# Side-chain changes in a nanobody directed at a YlbF family regulator

The target was a YlbF family regulator from Methanomicrobiales.

Target sequence: MENQSTSQNDLKSLVKAFAHAILECEEYRTFMQCNEDLERNQEAKNLLIQYQRKQTELQWSGYDATTLDELKDLQMRVKNDETLTKFFSSQEALVDLLKRSNDRISEKIGQTFAQNRQGGCC

Starting nanobody, numbered sequentially along the chain: QVQLVESGGGLVQPGGRLRLSCAASGFIENLLSMQWYRQSPGTERELVAAIDADGGRTDYGDSVKGRFTISRDNAKTTVYLEMNSLKPEDTATYYCSALSSFFNYWGRGTQVTVSS

Computed backbone of the complex, before any changes:
């Protein structure tokens, strides 16, 4: 094993501690509960599938206006479904937390990976 | 909560030109495509133009091919419609639409009137 660098070991410990903190945050717990509620709600799952299929159909139809109107009707039903609305809201909150946290980590660590092409690729 | 805001509509003479703009009020996650639709009183809504987010594929309604050009700002969620050789039958409310992996977004529209 190659845990020889003190700096590398410190980074691994920090990342691990951060991941554990995320797992204990309210956003993660809420998302997991909403995801479980969706998994138990077959009607909501079926509605989501219909909505996603209609989105694909719109693209393949060349953005036909009739298909767009059907998609708008399905979207209204999705927005009025409590299970789906809670799921999407919880997902958005968690993604936002992860984005903010990732930005702060990138800021403190710097830009090292994006800047250096240690050779090879490209 | 994201809203699409159209601008650039107005009154123009036949043969004239207009440029419509559509901008999102915020970030749209996983944008797939943006479109322009139009509707005249007493008619059904019809596609004017569409542009995909990832490939530059464009689609046009038959009545506007060769006269209208859709484009987008690759740095922002902004789409444009260049309208040339305008005719009275182009008179309509023009609506911007955006399709993302999660939701469709729809503007309130901007009026284009082609008249002497």
């Amino acid at each position: 094993m190659e845990n020889q660098s003190t700096s590398q070991n410190d980074l691994k410990s920090l990342v691990k501690a951060f991941a554990h903190a995320i797992l204990e945050c309210e956003e993660y717990r809420t998302f997991m509960q909403c995801n479980e509620d969706l998994e138990r709600n077959q009607e909501a799952k079926n509605l989501l599938i219909q909505y996603q299929r209609k989105q694909t159909e719109l693209q393949w139809s060349g953005y036909d206006a009739t298909t767009l109107d059907e998609l708008k009707d399905l979207q209204m039903r999705v927005k009025n479904d409590e299970t789906l609305t809670k799921f999407f809201s919880s997902q958005e909150a968690l993604v936002d937390l992860l984005k903010r946290s990732n930005d702060r980590i990138s800021e403190k660590i710097g830009q090292t990976f994006a800047q250096n092409r240690q050779g090879g690729c490209c | 909560q994201v809203q699409l805001v159209e601008s650039g509509g107005g009154l123009v003479q036949p043969g004239g030109r207009l440029r419509l703009s559509c901008a999102a009020s915020g970030f749209i996650e996983n944008l797939l495509s943006m479109q322009w639709y139009r509707q005249s009183p007493g008619t059904e809504r019809e596609l004017v133009a569409a542009i995909d987010a990832d490939g530059g594929r464009t689609d046009y309604g038959d009545s506007v091919k060769g006269r209208f050009t859709i484009s987008r700002d690759n740095a922002k969620t902004t789409v444009y419609l260049e309208m040339n050789s305008l005719k009275p039958e182009d008179t309509a409310t023009y609506y911007c639409s955006a399709l993302s992996s999660f939701f469709n977004y729809w503007g309130r529209g901007t009026q284009v009137t082609v008249s002497s």

All structures and binding effects described here were inferred by computation, and none was measured.

Mutant 1: Leu32 to Met, Gln35 to Arg and Asn104 to Pro; predicted classification: strongly affinity-reducing. No reliable complex emerged, and the starting design remained the template. Its CDR1 residue Leu32 only grazed target Gln59, but Gln35 lay against target Tyr63, and the backbone of Asn104 in CDR3 hydrogen-bonded to target Tyr51 and Gln75. Proline lacks an amide hydrogen and could have disrupted that bonding, although arginine might equally have crowded the tyrosine.

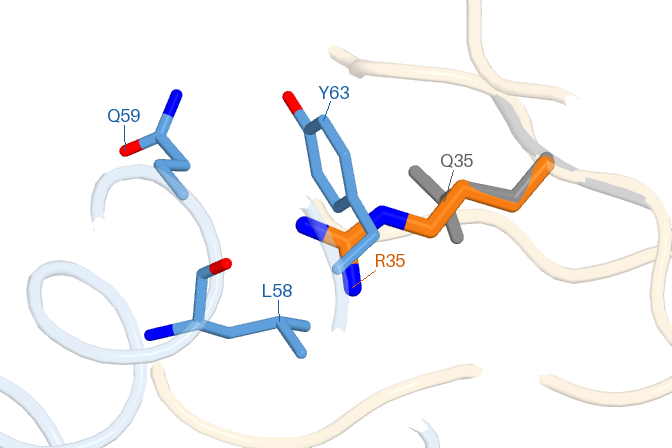
Gln35 to Arg, laid onto the template's pose near Leu58, Gln59 and Tyr63, with the old side chain gray, the new one orange and target residues blue. Only one of the repeated predictions is pictured each time, with dashes for its possible hydrogen bonds; the description keeps to bonds found in a majority of the models.

Mutant 2. The double mutation of Ala50 to Gln and Asn104 to His was predicted to compromise affinity severely. Ala50 in CDR2 had rested on target Tyr63, and Asn104 on target Leu71. Both replacements were larger and may have been hard to accommodate, but without a credible pose neither could be singled out.

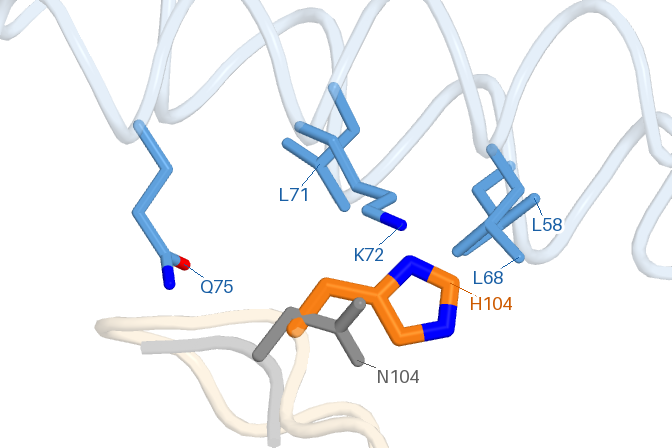
Asn104 to His, superimposed on the template's pose beside target Leu71, Lys72 and Gln75.

Mutant 3. Following Leu32 to Lys and Phe103 to Tyr, the target was expected to be bound better than by the template. Lys32 hydrogen-bonded to target Gln55, where leucine had offered no polar group. In CDR3, Tyr103 kept the ring's packing against target Gln75, Lys79 and Phe88 and added a backbone hydrogen bond to Tyr51. Binder Phe27 also settled on target Glu92 and Val95, while binder Ser33 and Tyr37 lost their hydrogen bonds to target Tyr63. Both changes entered the template.

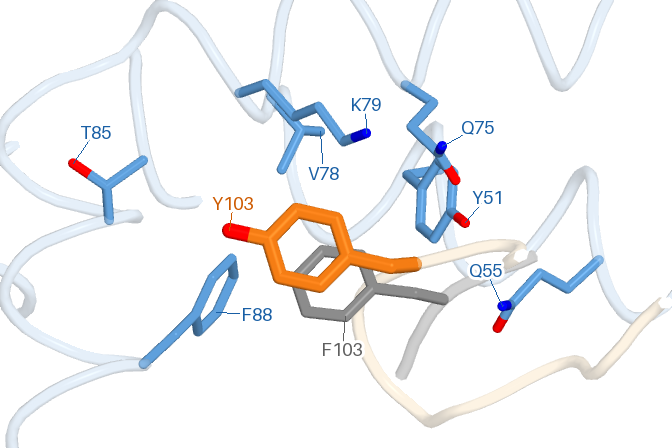
Phe103 to Tyr among target Tyr51, Gln75, Lys79 and Phe88.

Mutant 4: Glu29 to Arg and Ser101 to Thr; predicted classification: affinity-reducing. Glu29 in CDR1 had formed a salt bridge with target Lys99, whereas arginine only brushed the acidic Glu92 and Asp96. Thr101 in CDR3 lost the backbone hydrogen bond to target Gln52, and binder Phe27 and Asn30 also lost contacts. The charge reversal may have unsettled this part of CDR1.

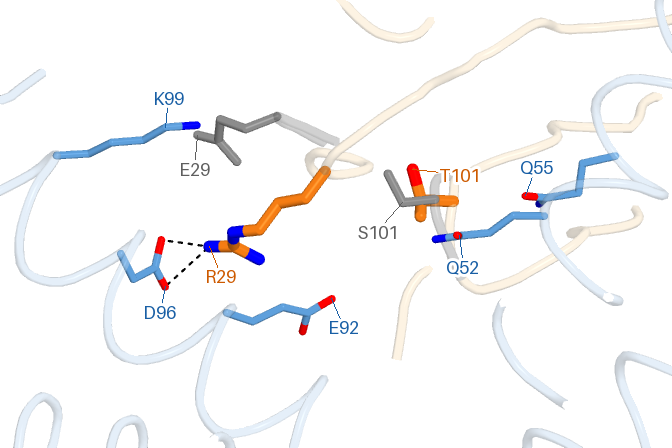
Glu29 to Arg and Ser101 to Thr, with target Gln52, Glu92, Asp96 and Lys99.

Mutant 5. Changing Asn30 to Asp, Ser101 to Ile and Phe102 to Met lowered the predicted affinity. Asp30 in CDR1 did not keep the hydrogen bond to target Gln91, perhaps because aspartate has no side-chain donor. Ile101 lost the backbone bond to target Gln52. Met102 in CDR3 still reached target Phe88 but, unlike the ring it replaced, did not cover Gln91.

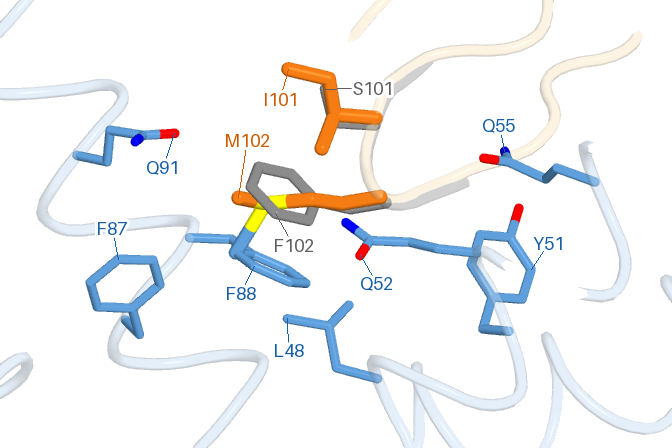
Phe102 to Met and Ser101 to Ile near target Gln52, Phe88 and Gln91.

Mutant 6. After Ser101 to Thr and Phe102 to Ser, the target was expected to be bound about as well as by the template, which was retained. Ser102 touched target Phe88 but not Gln91, and the backbone bonds from binder positions 101 and 103 to target Gln52 and Tyr51 disappeared. Those bonds and the ring at 102 thus seemed dispensable. The tolerance of Thr101 also cast suspicion on Arg29 in mutant 4.

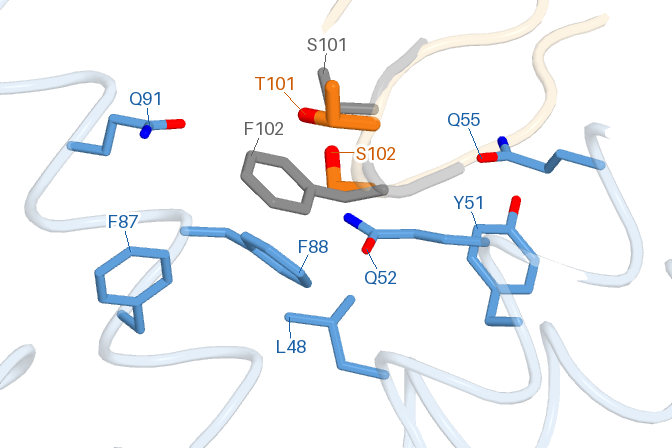
Phe102 to Ser and Ser101 to Thr beside target Tyr51, Gln52, Phe88 and Gln91.

Mutant 7: Leu99 to Thr, Tyr103 to Phe and Asn104 to Ser; predicted classification: strongly affinity-reducing. The complex could not be placed with confidence. Binder Leu99 had packed against target Leu58 and Gln59, which the shorter, more polar threonine might not reach. Its two CDR3 companions had also made contacts, so the cause remained unresolved.

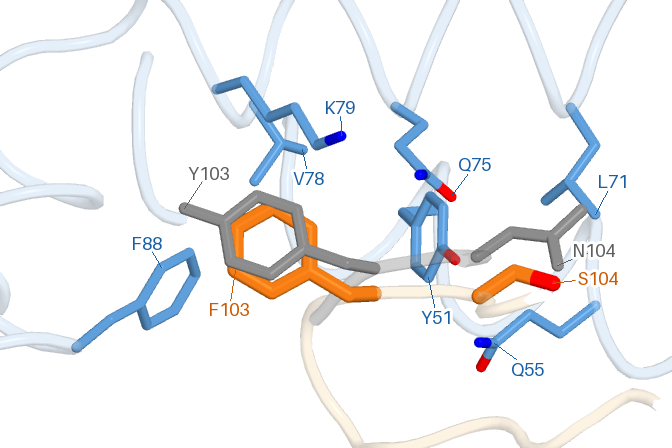
Tyr103 to Phe and Asn104 to Ser, with target Tyr51, Leu71, Gln75 and Phe88.

Mutant 8. The mutation of Ser101 to Tyr and Asn104 to Ser was predicted to leave affinity about unchanged, and was not adopted. Tyr101 preserved the backbone bond to target Gln52. Ser104 kept the backbone bonds to target Tyr51 and Gln75 and traded packing on Leu71 for a further hydrogen bond to Gln75. Serine alone was therefore an unlikely explanation for mutant 7.

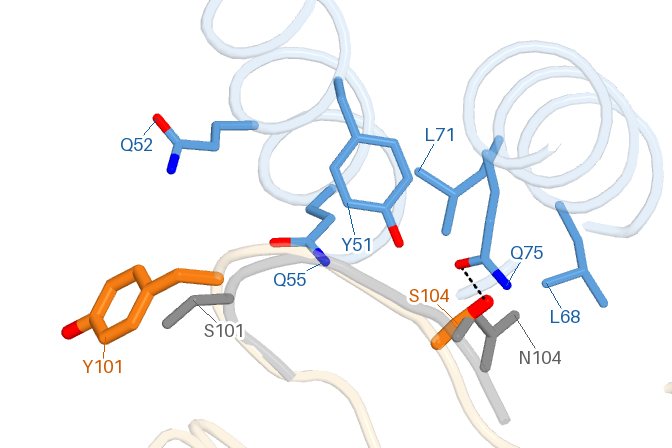
Asn104 to Ser and Ser101 to Tyr near target Tyr51, Gln52, Leu71 and Gln75.

Mutant 9. With Phe27 to Ile, Ile28 to Thr and Asn104 to Ile, modelled binding was stronger than the template's. Within CDR1, packing on target Glu92 and Val95 passed from position 27 to Thr28. Ile104 kept its backbone bonds and presented a nonpolar side chain to target Leu71, a plausible match. Binder Ser33 regained its hydrogen bond to target Tyr63. The salt bridge from binder Glu29 and the hydrogen bond from Asn30 were lost, so neither appeared essential. All three changes were carried forward, their separate contributions unknown.

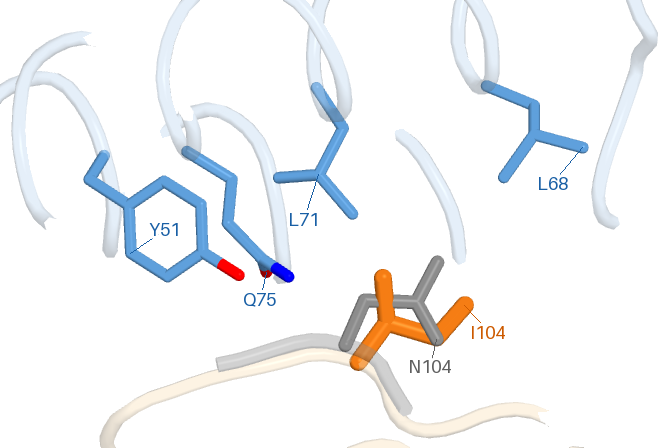
Asn104 to Ile beside target Tyr51, Leu68, Leu71 and Gln75.

Mutant 10: Thr28 to Gln and Ala50 to Asp; predicted classification: strongly affinity-reducing. No dependable pose was found. Glutamine lengthened the side chain facing target Glu92 and Val95, and aspartate put a charge where a methyl group had met target Tyr63. As in mutant 2, a larger polar residue at binder position 50 may have suited that ring poorly.

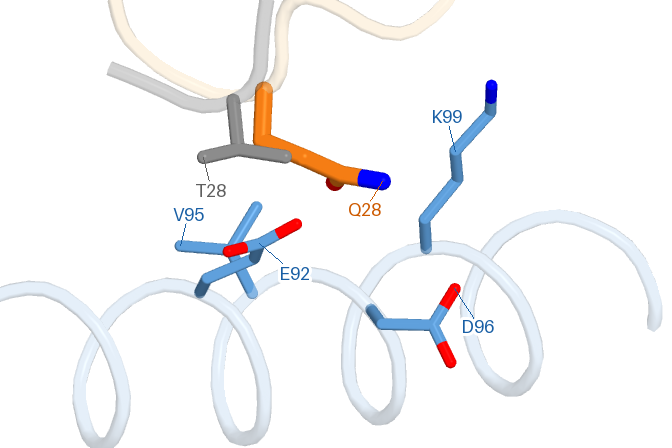
Thr28 to Gln, laid onto the template's pose near target Glu92 and Val95.

Mutant 11. Replacing both CDR3 rings, Phe102 to Met and Tyr103 to Asn, sharply reduced the predicted affinity and left no convincing complex. An earlier template had tolerated the loss of the ring at 102. The likelier cause was thus Asn103, too small to reproduce the tyrosine's packing across target Gln75, Lys79 and Phe88.

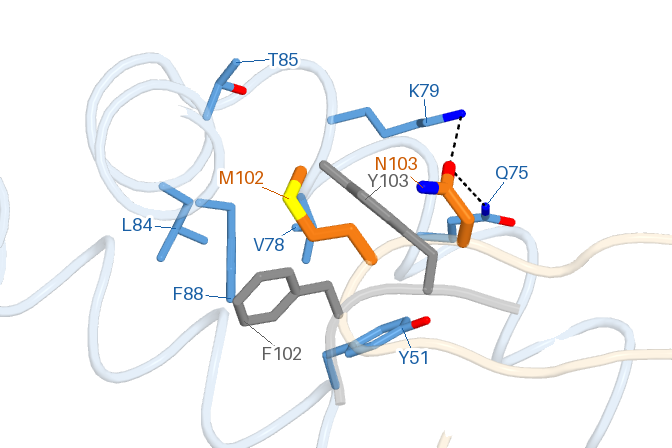
Phe102 to Met and Tyr103 to Asn among target Gln75, Lys79 and Phe88.

Mutant 12. Following Thr28 to Asn and Gln35 to Leu, the target was expected to be bound far worse than by the template. Asn28 kept contact with target Val95 but not Glu92, and Leu35 still packed against target Tyr63. These modest differences did not explain so large a loss.

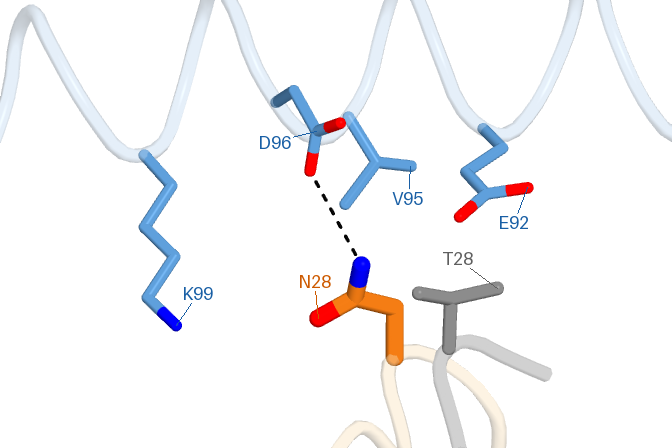
Thr28 to Asn near target Glu92 and Val95.

Mutant 13: Lys32 to Arg and Arg57 to Asn; predicted classification: affinity-reducing. Arg32 packed against target Gln55 but hydrogen-bonded to Gln59 instead. In CDR2, Asn57 gave up a marginal contact with target Gln59 and Trp60. Position 32 stayed positive, so the reach and shape of lysine may have mattered beyond its charge, though the second change could also have contributed.

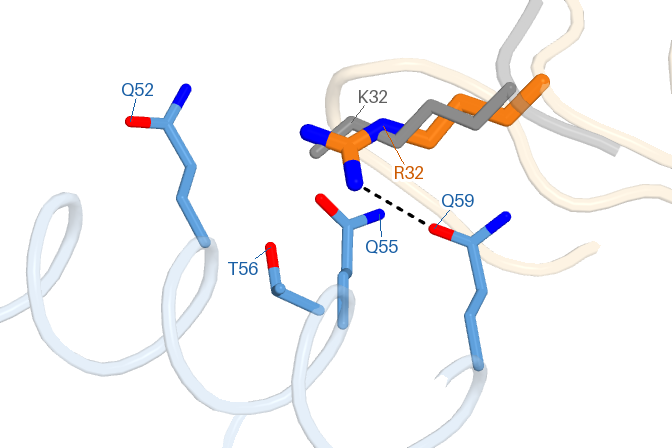
Lys32 to Arg beside target Gln55 and Gln59.

Mutant 14. The mutation of Ser33 to Glu and Ser101 to His was predicted to weaken binding greatly. Glu33 in CDR1 hydrogen-bonded to and packed against both target Gln59 and Tyr63, while His101 stayed as peripheral as serine. Binder Leu99, however, lost its packing on target Gln55 and Gln59. The longer, charged glutamate may have made its contacts at the expense of more valuable ones.

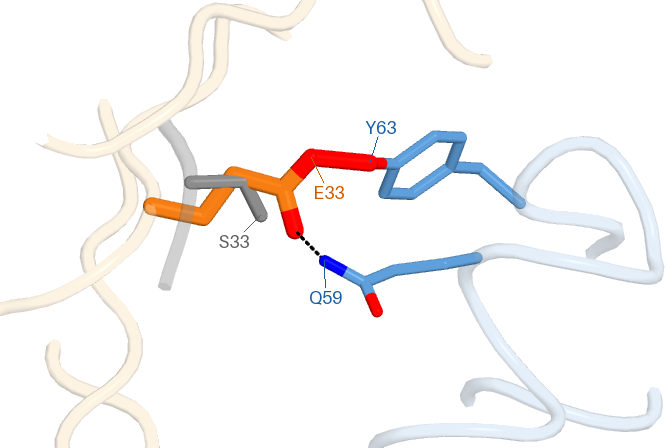
Ser33 to Glu with target Gln59 and Tyr63.

Mutant 15. After Asp54 to Arg and Gly55 to Ser, the target was expected to be bound better than by the template, and both changes were kept. Neither CDR2 position contacted the target steadily before or after. The only new feature, binder Glu29 approaching the like-charged target Glu92, did not account for the gain. An indirect effect on loop shape or overall charge was possible.

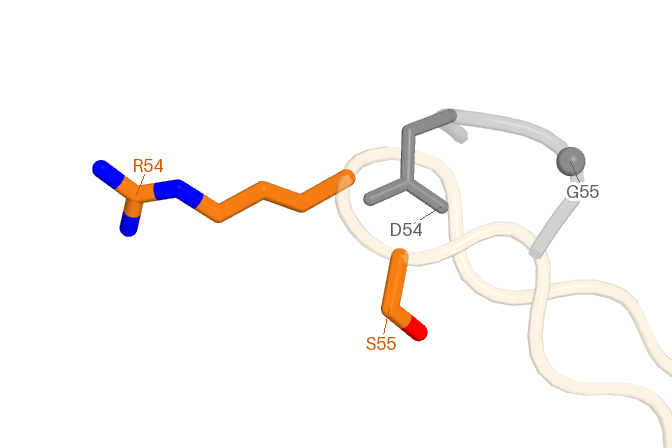
Asp54 to Arg and Gly55 to Ser, with no target residue near enough to be drawn.

Mutant 16: Ser33 to Glu and Tyr103 to His; predicted classification: strongly affinity-reducing. No trustworthy pose remained. Glutamate again displaced the small serine that bonded to target Tyr63, and histidine offered target Gln75, Lys79 and Phe88 a smaller, more polar ring. Either could have been responsible.

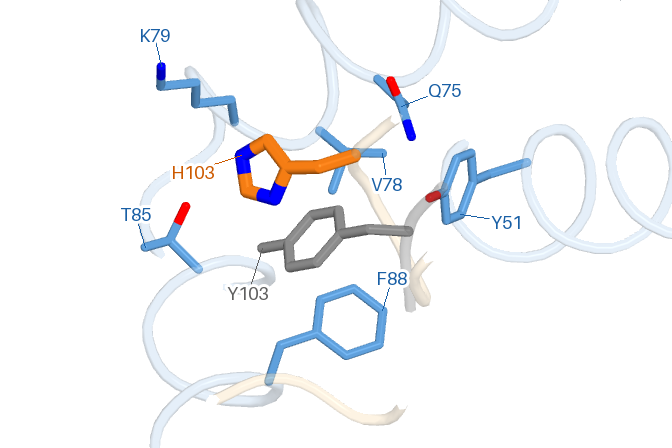
Tyr103 to His among target Gln75, Lys79 and Phe88.

Mutant 17. Changing Thr28 to Pro and Leu99 to Gly caused a steep fall in predicted affinity, with no well-defined complex. Glycine removed the side chain that had lain along target Gln55 and Gln59 and probably loosened CDR3. Proline might also have distorted CDR1 where it met target Glu92 and Val95.

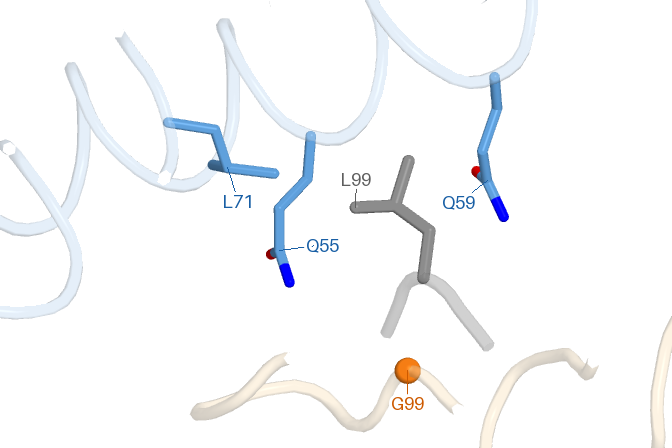
Leu99 to Gly near target Gln55, Gln59 and Leu71.

Mutant 18. With Leu99 to Thr and Tyr103 to Glu, modelled binding was far poorer than the template's, and the pose was uncertain. Threonine shortened the side chain facing target Gln55 and Gln59. Glutamate might in principle have paired with target Lys79, but it lacked the broad ring surface that had covered that residue, Gln75 and Phe88.

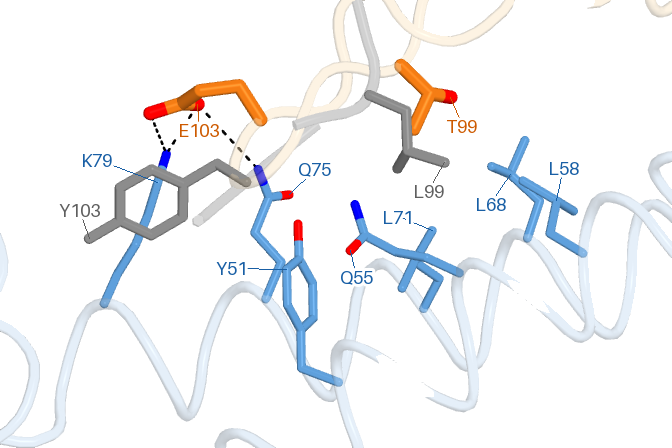
Tyr103 to Glu and Leu99 to Thr, with target Gln55, Leu58, Gln75 and Lys79.

Mutant 19: Ser101 to Ala and Tyr103 to Phe; predicted classification: affinity-reducing. Ala101 hardly reached the target, and Phe103 packed against the same residues as tyrosine. A backbone hydrogen bond to target Tyr51 shifted from binder Ile104 to Phe102. Because position 101 had tolerated other residues, the tyrosine hydroxyl may have helped to seat the loop, although its effect was not isolated.

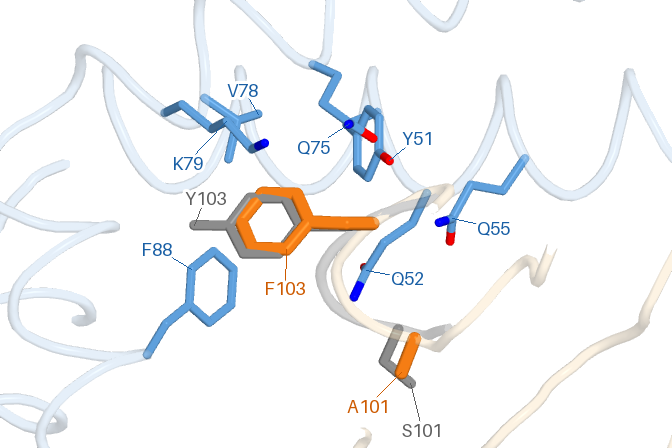
Tyr103 to Phe and Ser101 to Ala near target Tyr51, Gln55, Gln75 and Phe88.

The best design overall was mutant 15, which had a confidently modelled interface and was predicted to bind far better than the starting nanobody. It carried Phe27 to Ile, Ile28 to Thr, Leu32 to Lys, Asp54 to Arg, Gly55 to Ser, Phe103 to Tyr and Asn104 to Ile.

Final sequence: QVQLVESGGGLVQPGGRLRLSCAASGITENLKSMQWYRQSPGTERELVAAIDARSGRTDYGDSVKGRFTISRDNAKTTVYLEMNSLKPEDTATYYCSALSSFYIYWGRGTQVTVSS

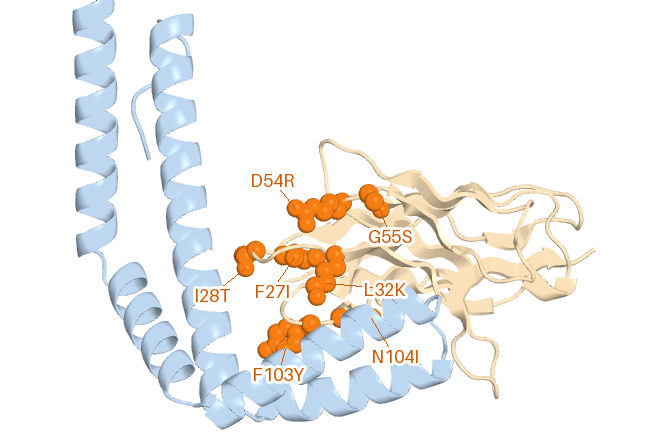
The final complex, with the target pale blue, the binder pale orange and side chains that differ from the start shown as orange spheres.

The predictions favored a CDR3 that combined backbone hydrogen bonds with packing against the target's helices. Binder position 103 suited a large aromatic, preferably tyrosine, against target Gln75, Lys79 and Phe88. Position 104 suited isoleucine beside target Leu71, with its backbone free to bond to Tyr51 and Gln75. Binder Leu99 covered target Gln55 and Gln59, and the backbone of binder Ser100 bonded to Gln55. Positions 101 and 102 were more permissive.

In CDR1, the models favored lysine at 32 for target Gln55 and a compact threonine at 28 for target Glu92 and Val95. The target's loop residue Tyr63 was best met by the original binder residues Ser33, Gln35, Leu47, Ala50 and Asp59. Framework Tyr37 and Trp106 added packing on target Leu68, and Trp106 also on Lys72. Arg54 and Ser55 in CDR2 were favored as a pair without touching the target.

The predictions disfavored shrinking binder Leu99, putting smaller polar or acidic residues at 103, and placing proline or histidine at 104. They also argued against replacing Thr28 or crowding target Tyr63 with larger polar or charged side chains at binder positions 33, 35 and 50. Since every mutant combined changes, these preferences rested on recurring patterns and chemical inference, and none was established for a single residue.